Client: This site poses a mixed chemical problem: oily and aromatic surface lies right beside acids and bases, so a binder has to cover the first without leaving the second poorly matched. The target is dihydroneopterin triphosphate pyrophosphatase from Corynebacterium, possibly just one domain of it. The binder is a 65-residue miniprotein.

Target sequence: MTPEFILDLRKKIGHTELWLPGVTAIILKGDEVLLVKRSDNGEWTPVTGICDPREEPHVTAVREAKEETGLEVAVEKLLWVQAVGPVEYPNGDVTSYVDTAFVCRPTADTDPYPADDESTDVAWFHVKHLPPMQPRFSHLIQAAREGISGFGSQNS

Starting binder sequence: GREEKIEEAAKELIKLIKKNGKVSEEDMRAVIRKVFGDDKSEEEYDELYYDVWYELSRRLDLYRF

This is the structural model for those sequences.
């Protein structure tokens, strides 16, 4: 669901390019990463989300993991910061993001599930047998595996 | 009523998005004229544009990156 504060902003600015703080949570358990299957396009991705107004990005990571998968997670470290976009949406809106990626780990051994309508499936994938995904996401998972943090987009 | 026609127009635009991948401002204005008729002032069409676009935006699963 599109957050209400974004809809309120769009009422004032129309389709003009909007910049939002985004988060990517790379949730690891051993050699496995948690991925969600997006309901809009069927792609497997890490958990992503948008910061609520005044919300710290690491708080967003924990909140989105819970909302989307039901998992309680802890943020282990800052992984990556990069610009993402522009993304053109089907209604003509244009949005870009500053994405802050974190390495996260479950705080309990519970099974994840598609906890909201944004995903149709949630599953653990071995990091050496990842499904097809955008290069941006596979690069984040690889960086997390290697213990490397950094900044800057891989695609320009 | 007006609200029901706004919803009808938004649903029509969703069908166009499913077919074509997106809608333009021209597409949105054409659907509005189809649903609300040709007898409105330009100011009324501008107001309807924002109301229909808002309803469309509420119904779409947007802002994924």
């Amino acid at each position: 669901m599109t957050p209400e504060f974004i809809l309120d902003l769009r009422k004032k600015i129309g389709h003009t390019e909007l910049w939002l703080p985004g988060v990517t949570a790379i949730i690891l358990k051993g050699d496995e990463v948690l991925l969600v299957k997006r309901s809009d396009n069927g792609e497997w991705t890490p958990v992503t989300g948008i910061c609520d107004p005044r919300e710290e990005p690491h708080v967003t990571a924990v909140r989105e993991a819970k909302e989307e998968t039901g998992l309680e997670v802890a943020v282990e470290k800052l992984l990556w910061v990069q610009a993402v976009g522009p993304v053109e949406y089907p209604n003509g809106d244009v949005t870009s993001y500053v994405d802050t990626a974190f390495v996260c780990r479950p705080t309990a051994d519970t099974d994840p599930y598609p906890a909201d309508d944004e995903s149709t499936d949630v599953a653990w994938f071995h990091v050496k047998h990842l499904p097809p995904m955008q290069p941006r996401f596979s690069h984040l998972i690889q960086a997390a595996r290697e213990g490397i943090s950094g900044f800057g987009s891989q695609n320009s | 009523g007006r609200e029901e026609k706004i919803e009808e127009a938004a649903k029509e635009l969703i069908k166009l998005i499913k077919k074509n991948g997106k809608v333009s401002e021209e597409d949105m204005r054409a659907v509005i004229r189809k649903v609300f008729g040709d007898d409105k002032s330009e100011e009324e069409y501008d107001e309807l544009y924002y109301d229909v676009w808002y309803e469309l935006s509420r119904r779409l699963d947007l802002y994924r990156f």

Consultant: Structures and verdicts alike are computed: a model that predicts the complex also judges its interface, and nothing here is measured. At the start, the binder's third helix faces the target's Leu7, Arg10 and His15. Its C-terminal loop runs past Tyr89, Arg38 and Glu118, and its last residue, Phe65, sits among Gly22, Thr48 and Tyr97.

Client: Take Y50W first. Tyr50 is on the binder's third helix and has no steady target contact.

Consultant: That design comes out level with the template in the prediction, so the template stays. Trp50 now lies against the target's Gly14 and His15, but the binder's Trp53 gives up Gly14. The gain may be partly a trade between neighbors.

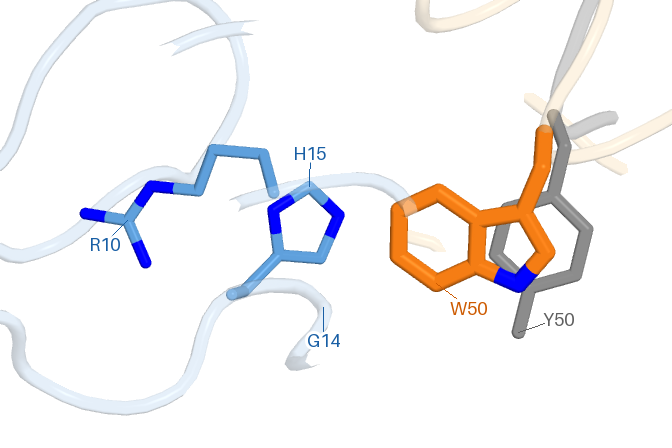
Y50W near the target's Arg10, Gly14 and His15, with the old side chain gray, the new one orange and the target's residues blue. Throughout, dashed lines are the polar contacts of just the one model drawn; only those that persist from model to model count as bonds in the text.

Client: Next is K22R/Y54M/R64Q. Lys22, in a loop, rests on the target's Pro90, and Tyr54, on helix 3, covers Leu7. Arg64, in the C-terminal loop, pairs with Asp40, bonds to Ser39 and to Glu118's backbone, and crowds Arg38.

Consultant: Again the prediction shows no real difference, and the template is kept. Arg22 adds a salt bridge to the target's Glu88, and Met54 still covers Leu7. Gln64 hydrogen-bonds to Arg38 but loses Asp40, Ser39 and Glu118. Those gains and losses may offset each other.

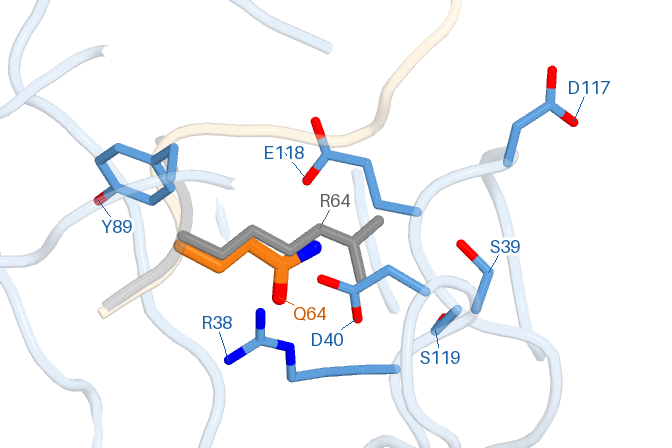
R64Q beside the target's Arg38, Asp40, Tyr89 and Glu118.

Client: What about I17V/W53N/Y54R? Ile17, on helix 1, touches the target's Pro90. Trp53 spreads over Arg10, Gly14 and His15 and hydrogen-bonds to Asp93, while Tyr54 covers Leu7.

Consultant: This one comes out far ahead in the prediction and becomes the template. Arg54 forms salt bridges with the target's Glu4 and Asp8, and its side chain bonds to Leu7's backbone. Asn53 hydrogen-bonds to Asn91, and Val17 keeps Pro90. Opposite charges at position 54 are a likely contributor, but the three swaps aren't separated.

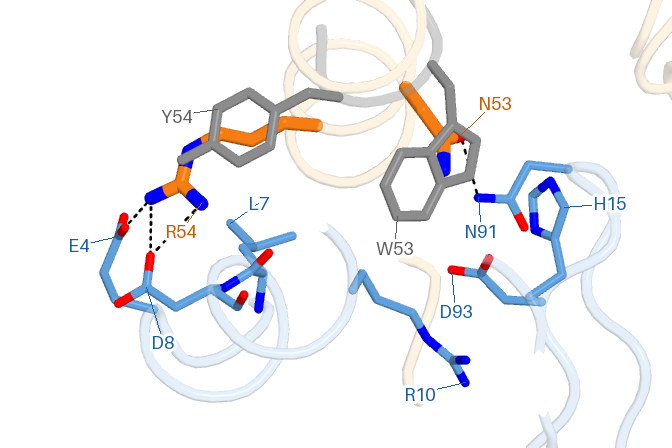
W53N and Y54R with the target's Glu4, Leu7, Asp8, Asn91 and Asp93.

Client: On that template, consider E25R/F65M. Glu25, on helix 2, lies against the target's His15. Phe65 fills the space by Gly22, Thr48, Tyr97 and Asp99, and its backbone bonds to Arg136.

Consultant: The design comes out behind in the prediction, so it isn't carried forward. Arg25 still meets His15. Met65 keeps the backbone bond and most neighbors but loses Thr48, and the binder's Arg64 loses its backbone bond to Tyr89. Replacing a flat aromatic ring with a flexible chain may cost some fit, though either swap could be responsible.

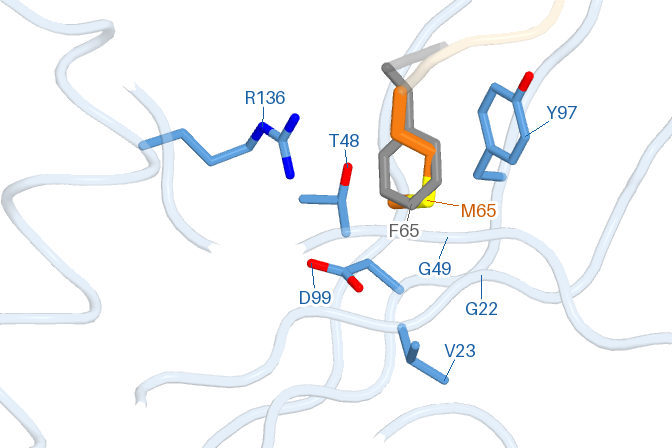
F65M among the target's Gly22, Thr48, Tyr97, Asp99 and Arg136.

Client: Then Y49F/R54K. Tyr49, on helix 3, hydrogen-bonds to the target's His15, and Arg54 holds Glu4, Asp8 and Leu7.

Consultant: It also comes out behind, and the template stands. Phe49 has no hydroxyl and makes no steady contact. Lys54 keeps Glu4 and Leu7's side chain but drops Asp8 and the bond to Leu7's backbone. Lost polar contacts are a reasonable explanation for the pair, without showing which matters more.

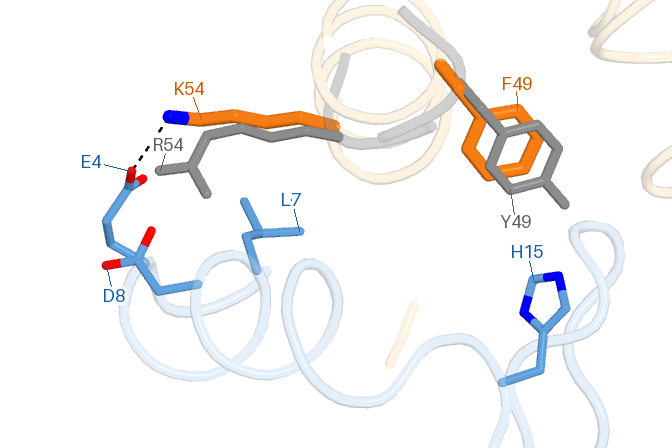
Y49F and R54K near the target's Glu4, Leu7, Asp8 and His15.

Client: Now R58N/Y63F. Arg58, late in helix 3, touches the target's Leu7. Tyr63, in the C-terminal loop, lies among Thr2, Ile6, Tyr89, Asp93 and Thr95, with hydrogen bonds to Arg10 and Asp93.

Consultant: The pair comes out ahead in the prediction and is the new template. Phe63 gives up those side-chain bonds and settles against the target's Met1, Thr2, Pro3 and Ile50, with its backbone bonded to Tyr97. Asn58 touches Met1 and bonds to Thr2's backbone, and the binder's Ser57 now bonds to Thr2. An all-hydrocarbon ring plausibly suits the oily part of this pocket, but Asn58 may share the credit.

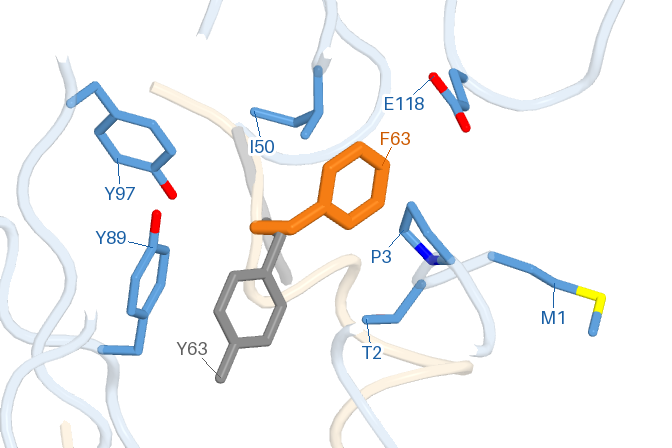
Y63F with the target's Met1, Thr2, Pro3, Ile50 and Tyr97.

Client: How about L56E/L62E/F63L? Leu56, on helix 3, only grazes the target's Asn91. Leu62, in the loop, covers Tyr89 and Asn91, and Phe63 sits in its new pocket.

Consultant: It falls far behind in the prediction, and the template is unchanged. The model no longer settles on a clear way for the two proteins to dock, so the new contacts can't be read. Putting acids where oily side chains were is a likely problem, though the three swaps remain tangled.

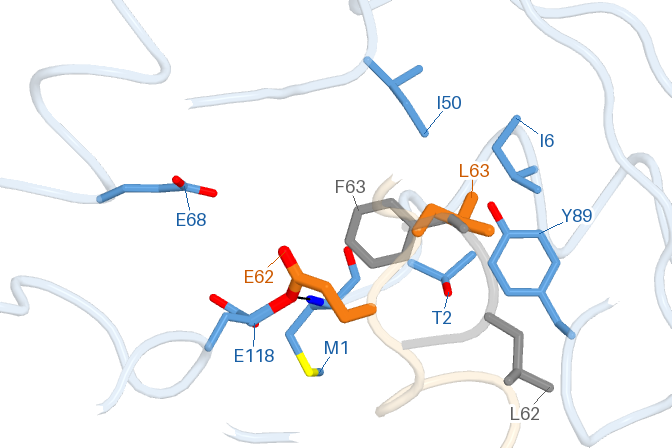
L62E and F63L near the target's Met1, Thr2, Ile50, Tyr89 and Glu118.

Client: And R54V/F63I? In this template, Arg54 pairs with the target's Glu4 and covers Leu7, while Phe63 touches Met1, Thr2, Pro3 and Ile50.

Consultant: The prediction puts this design behind, so the swaps are dropped. Val54 touches Leu7, Arg10 and Lys11 but can't pair with an acid. Ile63 keeps the backbone bond to Tyr97 and gains Ile6, yet loses Met1. Nearby, the binder's Ser57 and Asn58 lose their bonds to Thr2. The missing charge at 54 is one plausible cost.

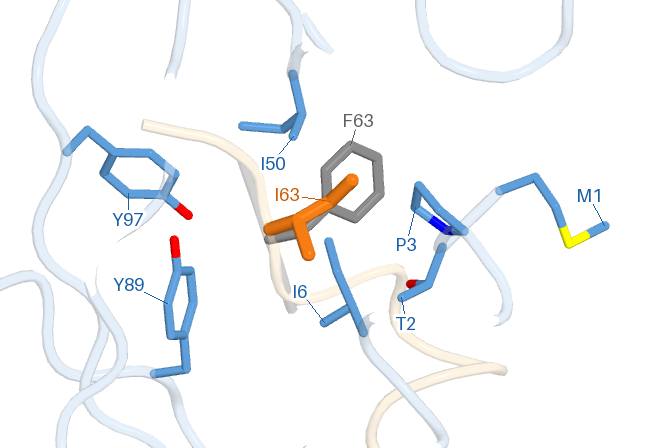
F63I among the target's Met1, Thr2, Pro3, Ile6 and Ile50.

Client: Try V23L/S57P/L60N. Val23, in a loop, shares a backbone-to-backbone bond with the target's Pro90. Ser57, on helix 3, bonds to Thr2 through both backbone and side chain, and Leu60 just brushes Asp40.

Consultant: This comes out far behind, and the template stays. The whole binder shifts on the target. Asn60 does gain Asp40 and Glu118, including a bond to Glu118's backbone, but Leu23 loses the Pro90 bond and Pro57 keeps only a marginal touch on Met1. Proline commonly disturbs helices, which may contribute; no single swap is isolated.

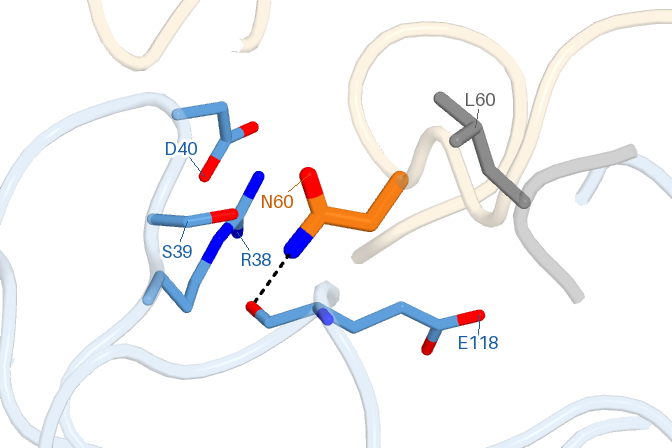
L60N near the target's Arg38, Asp40 and Glu118, with the old binder laid onto the new pose.

Client: L62M/R64E comes next. Leu62 lies against the target's Tyr89 and Asn91. Arg64 pairs with Glu118, bonds to its backbone, and stacks up against Arg38 despite the like charge.

Consultant: The design comes out far behind in the prediction and goes no further. Glu64 gains a salt bridge with Arg38, and Met62 covers Tyr89, Pro90 and Asn91. Both links to Glu118 vanish, however, and the binder's Asp61 loses its bond to Met1's backbone. An acid near Glu118 may be unwelcome, but the contacts don't fully explain so large a drop.

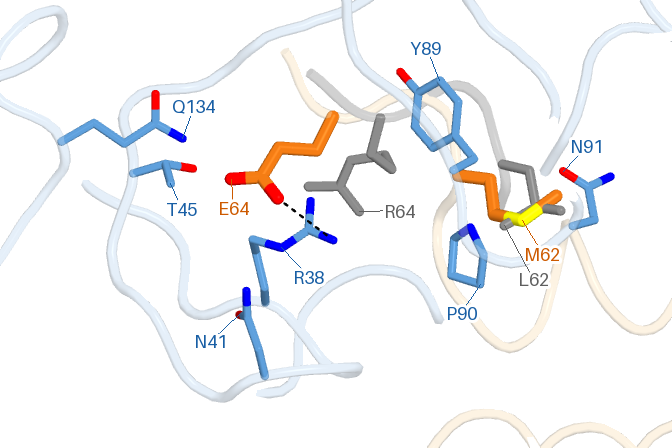
L62M and R64E with the target's Arg38, Tyr89, Pro90 and Asn91.

Client: Y50W again, now on a template with Asn53 instead of Trp53. Here Tyr50 touches the target's Lys11.

Consultant: This time it comes out ahead, and it becomes the template. Trp50 reaches across Arg10, Lys11, Gly14 and His15, and the binder's Arg54 pairs with Asp8 as well as Glu4. As the only swap, it earns the predicted gain in this setting. With no tryptophan at 53 to give up contact, the larger ring may add more than it did before.

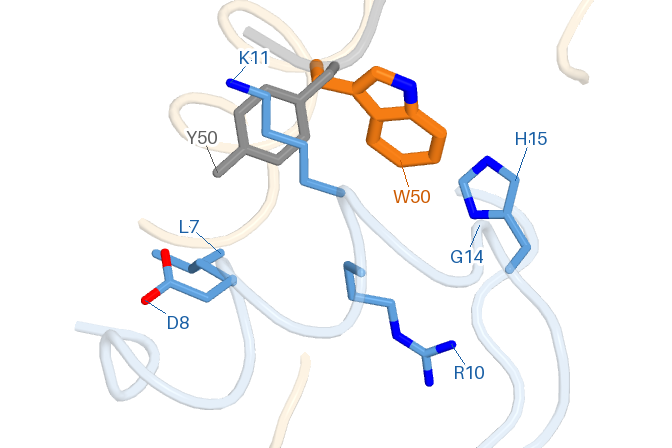
Y50W over the target's Arg10, Lys11, Gly14 and His15.

Client: What does L62W/R64E do? Leu62 now covers the target's Tyr89, Pro90 and Asn91, and Arg64 touches Arg38 and bonds to Glu118's backbone.

Consultant: It lands far behind in the prediction, leaving the template in place. Trp62 keeps Tyr89 and Pro90 but not Asn91. Glu64 touches only Ile50, losing Arg38, Glu118 and its own backbone bond to Tyr89. A bulkier side chain at 62 may fit poorly, though the charge reversal beside it clouds the matter.

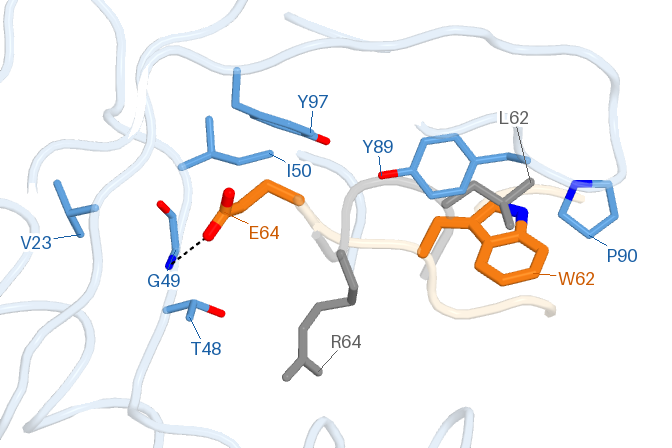
L62W and R64E near the target's Ile50, Tyr89, Pro90 and Tyr97.

Client: F63S/F65V changes both loop aromatics. Phe63 covers the target's Met1, Thr2 and Pro3; Phe65 covers Gly22, Thr48, Ile50, Tyr97 and Asp99.

Consultant: That comes out far behind, so neither swap is kept. Ser63 touches only Thr2, and Val65 only Gly49 and Tyr97. The backbone bonds to Tyr97 and Arg136 go too. Smaller side chains probably leave too much oily surface uncovered, with the two positions' shares unknown.

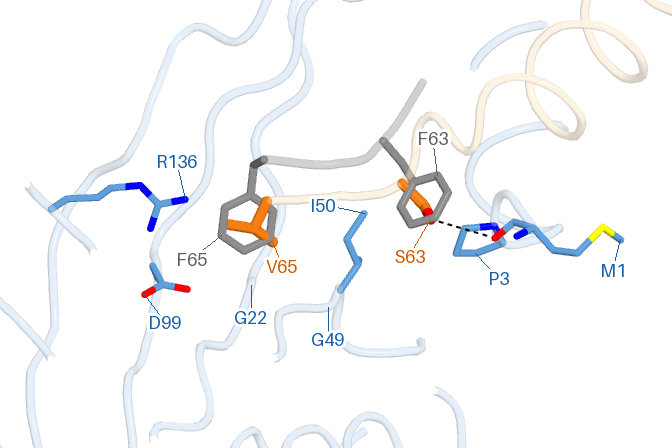
F63S and F65V near the target's Met1, Pro3, Gly22, Asp99 and Arg136.

Client: Consider M28G/L60T/R64K. Met28, on helix 2, and Leu60, on helix 3, make only marginal contact with the target's Asn91 and Asp40. Arg64 keeps its usual places.

Consultant: The prediction again puts the design far behind, and the template holds. Gly28 touches nothing steadily, and Thr60 is little different. Lys64 pairs with the target's Glu68 but loses Arg38, Tyr89 and Glu118. Positive charge alone evidently doesn't preserve arginine's contacts, although the other swaps may also contribute.

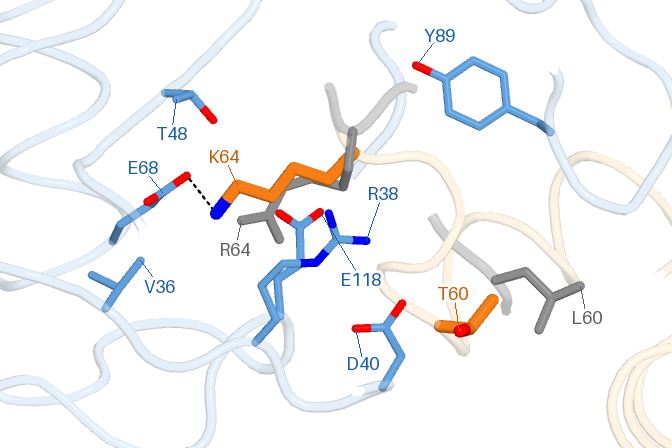
L60T and R64K with the target's Arg38, Asp40, Glu68, Tyr89 and Glu118.

Client: K22Y/E25I works at the other edge, where Lys22 rests on the target's Pro90 and Glu25 on His15.

Consultant: It comes out behind, and the template remains. Tyr22 still meets Pro90, Ile25 still meets His15, and the binder's Val23 even adds Asn91. The contacts don't explain the result.

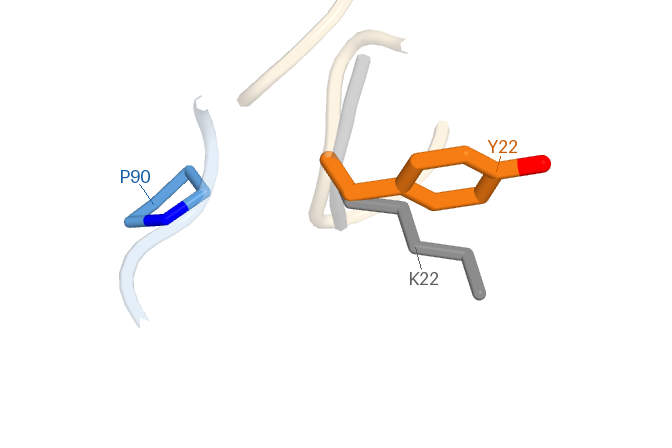
K22Y against the target's Pro90.

Client: Last, L62R/F63L/R64E, three neighbors in the loop that covers the target's Tyr89, Met1 and Arg38.

Consultant: This comes out far behind in the prediction, and the template survives. Arg62 retains only a backbone bond to Arg38, and Leu63 only one to Tyr89. Glu64 touches Ile50 and keeps its backbone bond to Tyr89. Losing the oily cover at 62 and 63 is a likely part of the cost, but the swaps can't be separated.

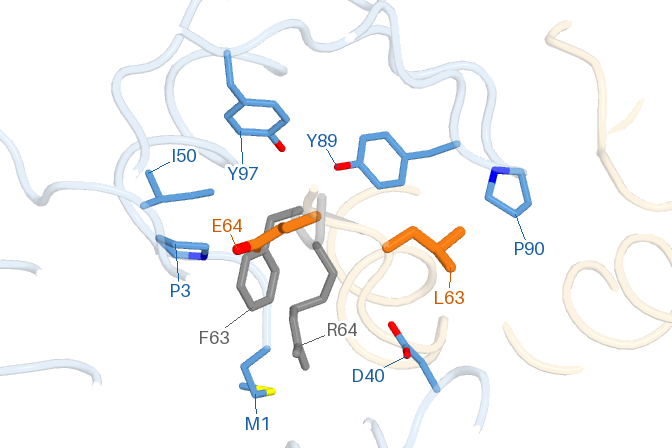
F63L and R64E near the target's Met1, Pro3, Ile50, Tyr89 and Tyr97.

Client: Which design is best overall?

Consultant: The one carrying I17V/Y50W/W53N/Y54R/R58N/Y63F, which comes out far ahead of the start in the prediction. Whether it really binds is unknown.

Final binder sequence: GREEKIEEAAKELIKLVKKNGKVSEEDMRAVIRKVFGDDKSEEEYDELYWDVNRELSNRLDLFRF

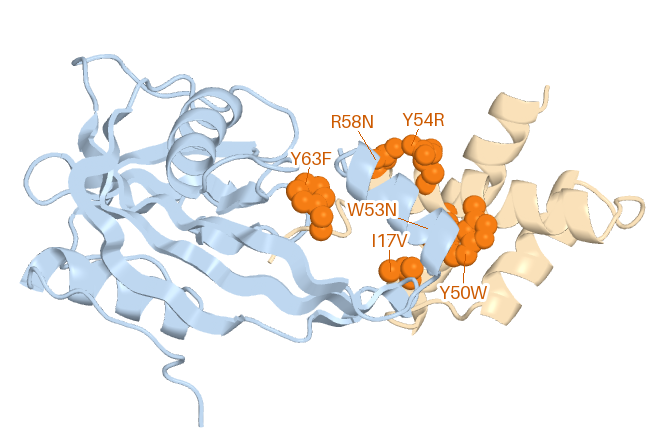
The whole final complex, with the target pale blue, the binder pale orange and the side chains that differ from the start as orange spheres.

Client: So what does this target want from a binder?

Consultant: The predictions favor a helix that answers charge with charge and a loop that buries oily side chains. On the helix, arginine at 54 suits the target's Glu4 and Asp8; lysine and valine there both belong to designs that fall behind, each with a second swap. Tryptophan at 50 is the clearest lesson, since it is tested alone: level beside Trp53, ahead beside Asn53. Keep Tyr49 for His15, and Ser57 and Asn58 for Thr2, with less certainty about each one's share.

In the loop, the predictions favor phenylalanine at 63 against Met1, Thr2 and Pro3, and at 65 among Gly22, Thr48 and Tyr97. Every smaller or non-aromatic replacement tried there sits in a losing design. Leucine at 62 is the safe choice over Tyr89 and Pro90: glutamate, arginine, methionine and tryptophan all appear in designs far behind, always with other swaps.

Keep arginine at 64, between Arg38 and Glu118. Glutamate and lysine accompany large predicted losses, while glutamine comes out level in its one, earlier test. Avoid acids in the oily loop, and be wary of proline at 57. At 22 and 25, contact alone is a poor guide: the tyrosine and isoleucine pair keeps its contacts and still falls behind.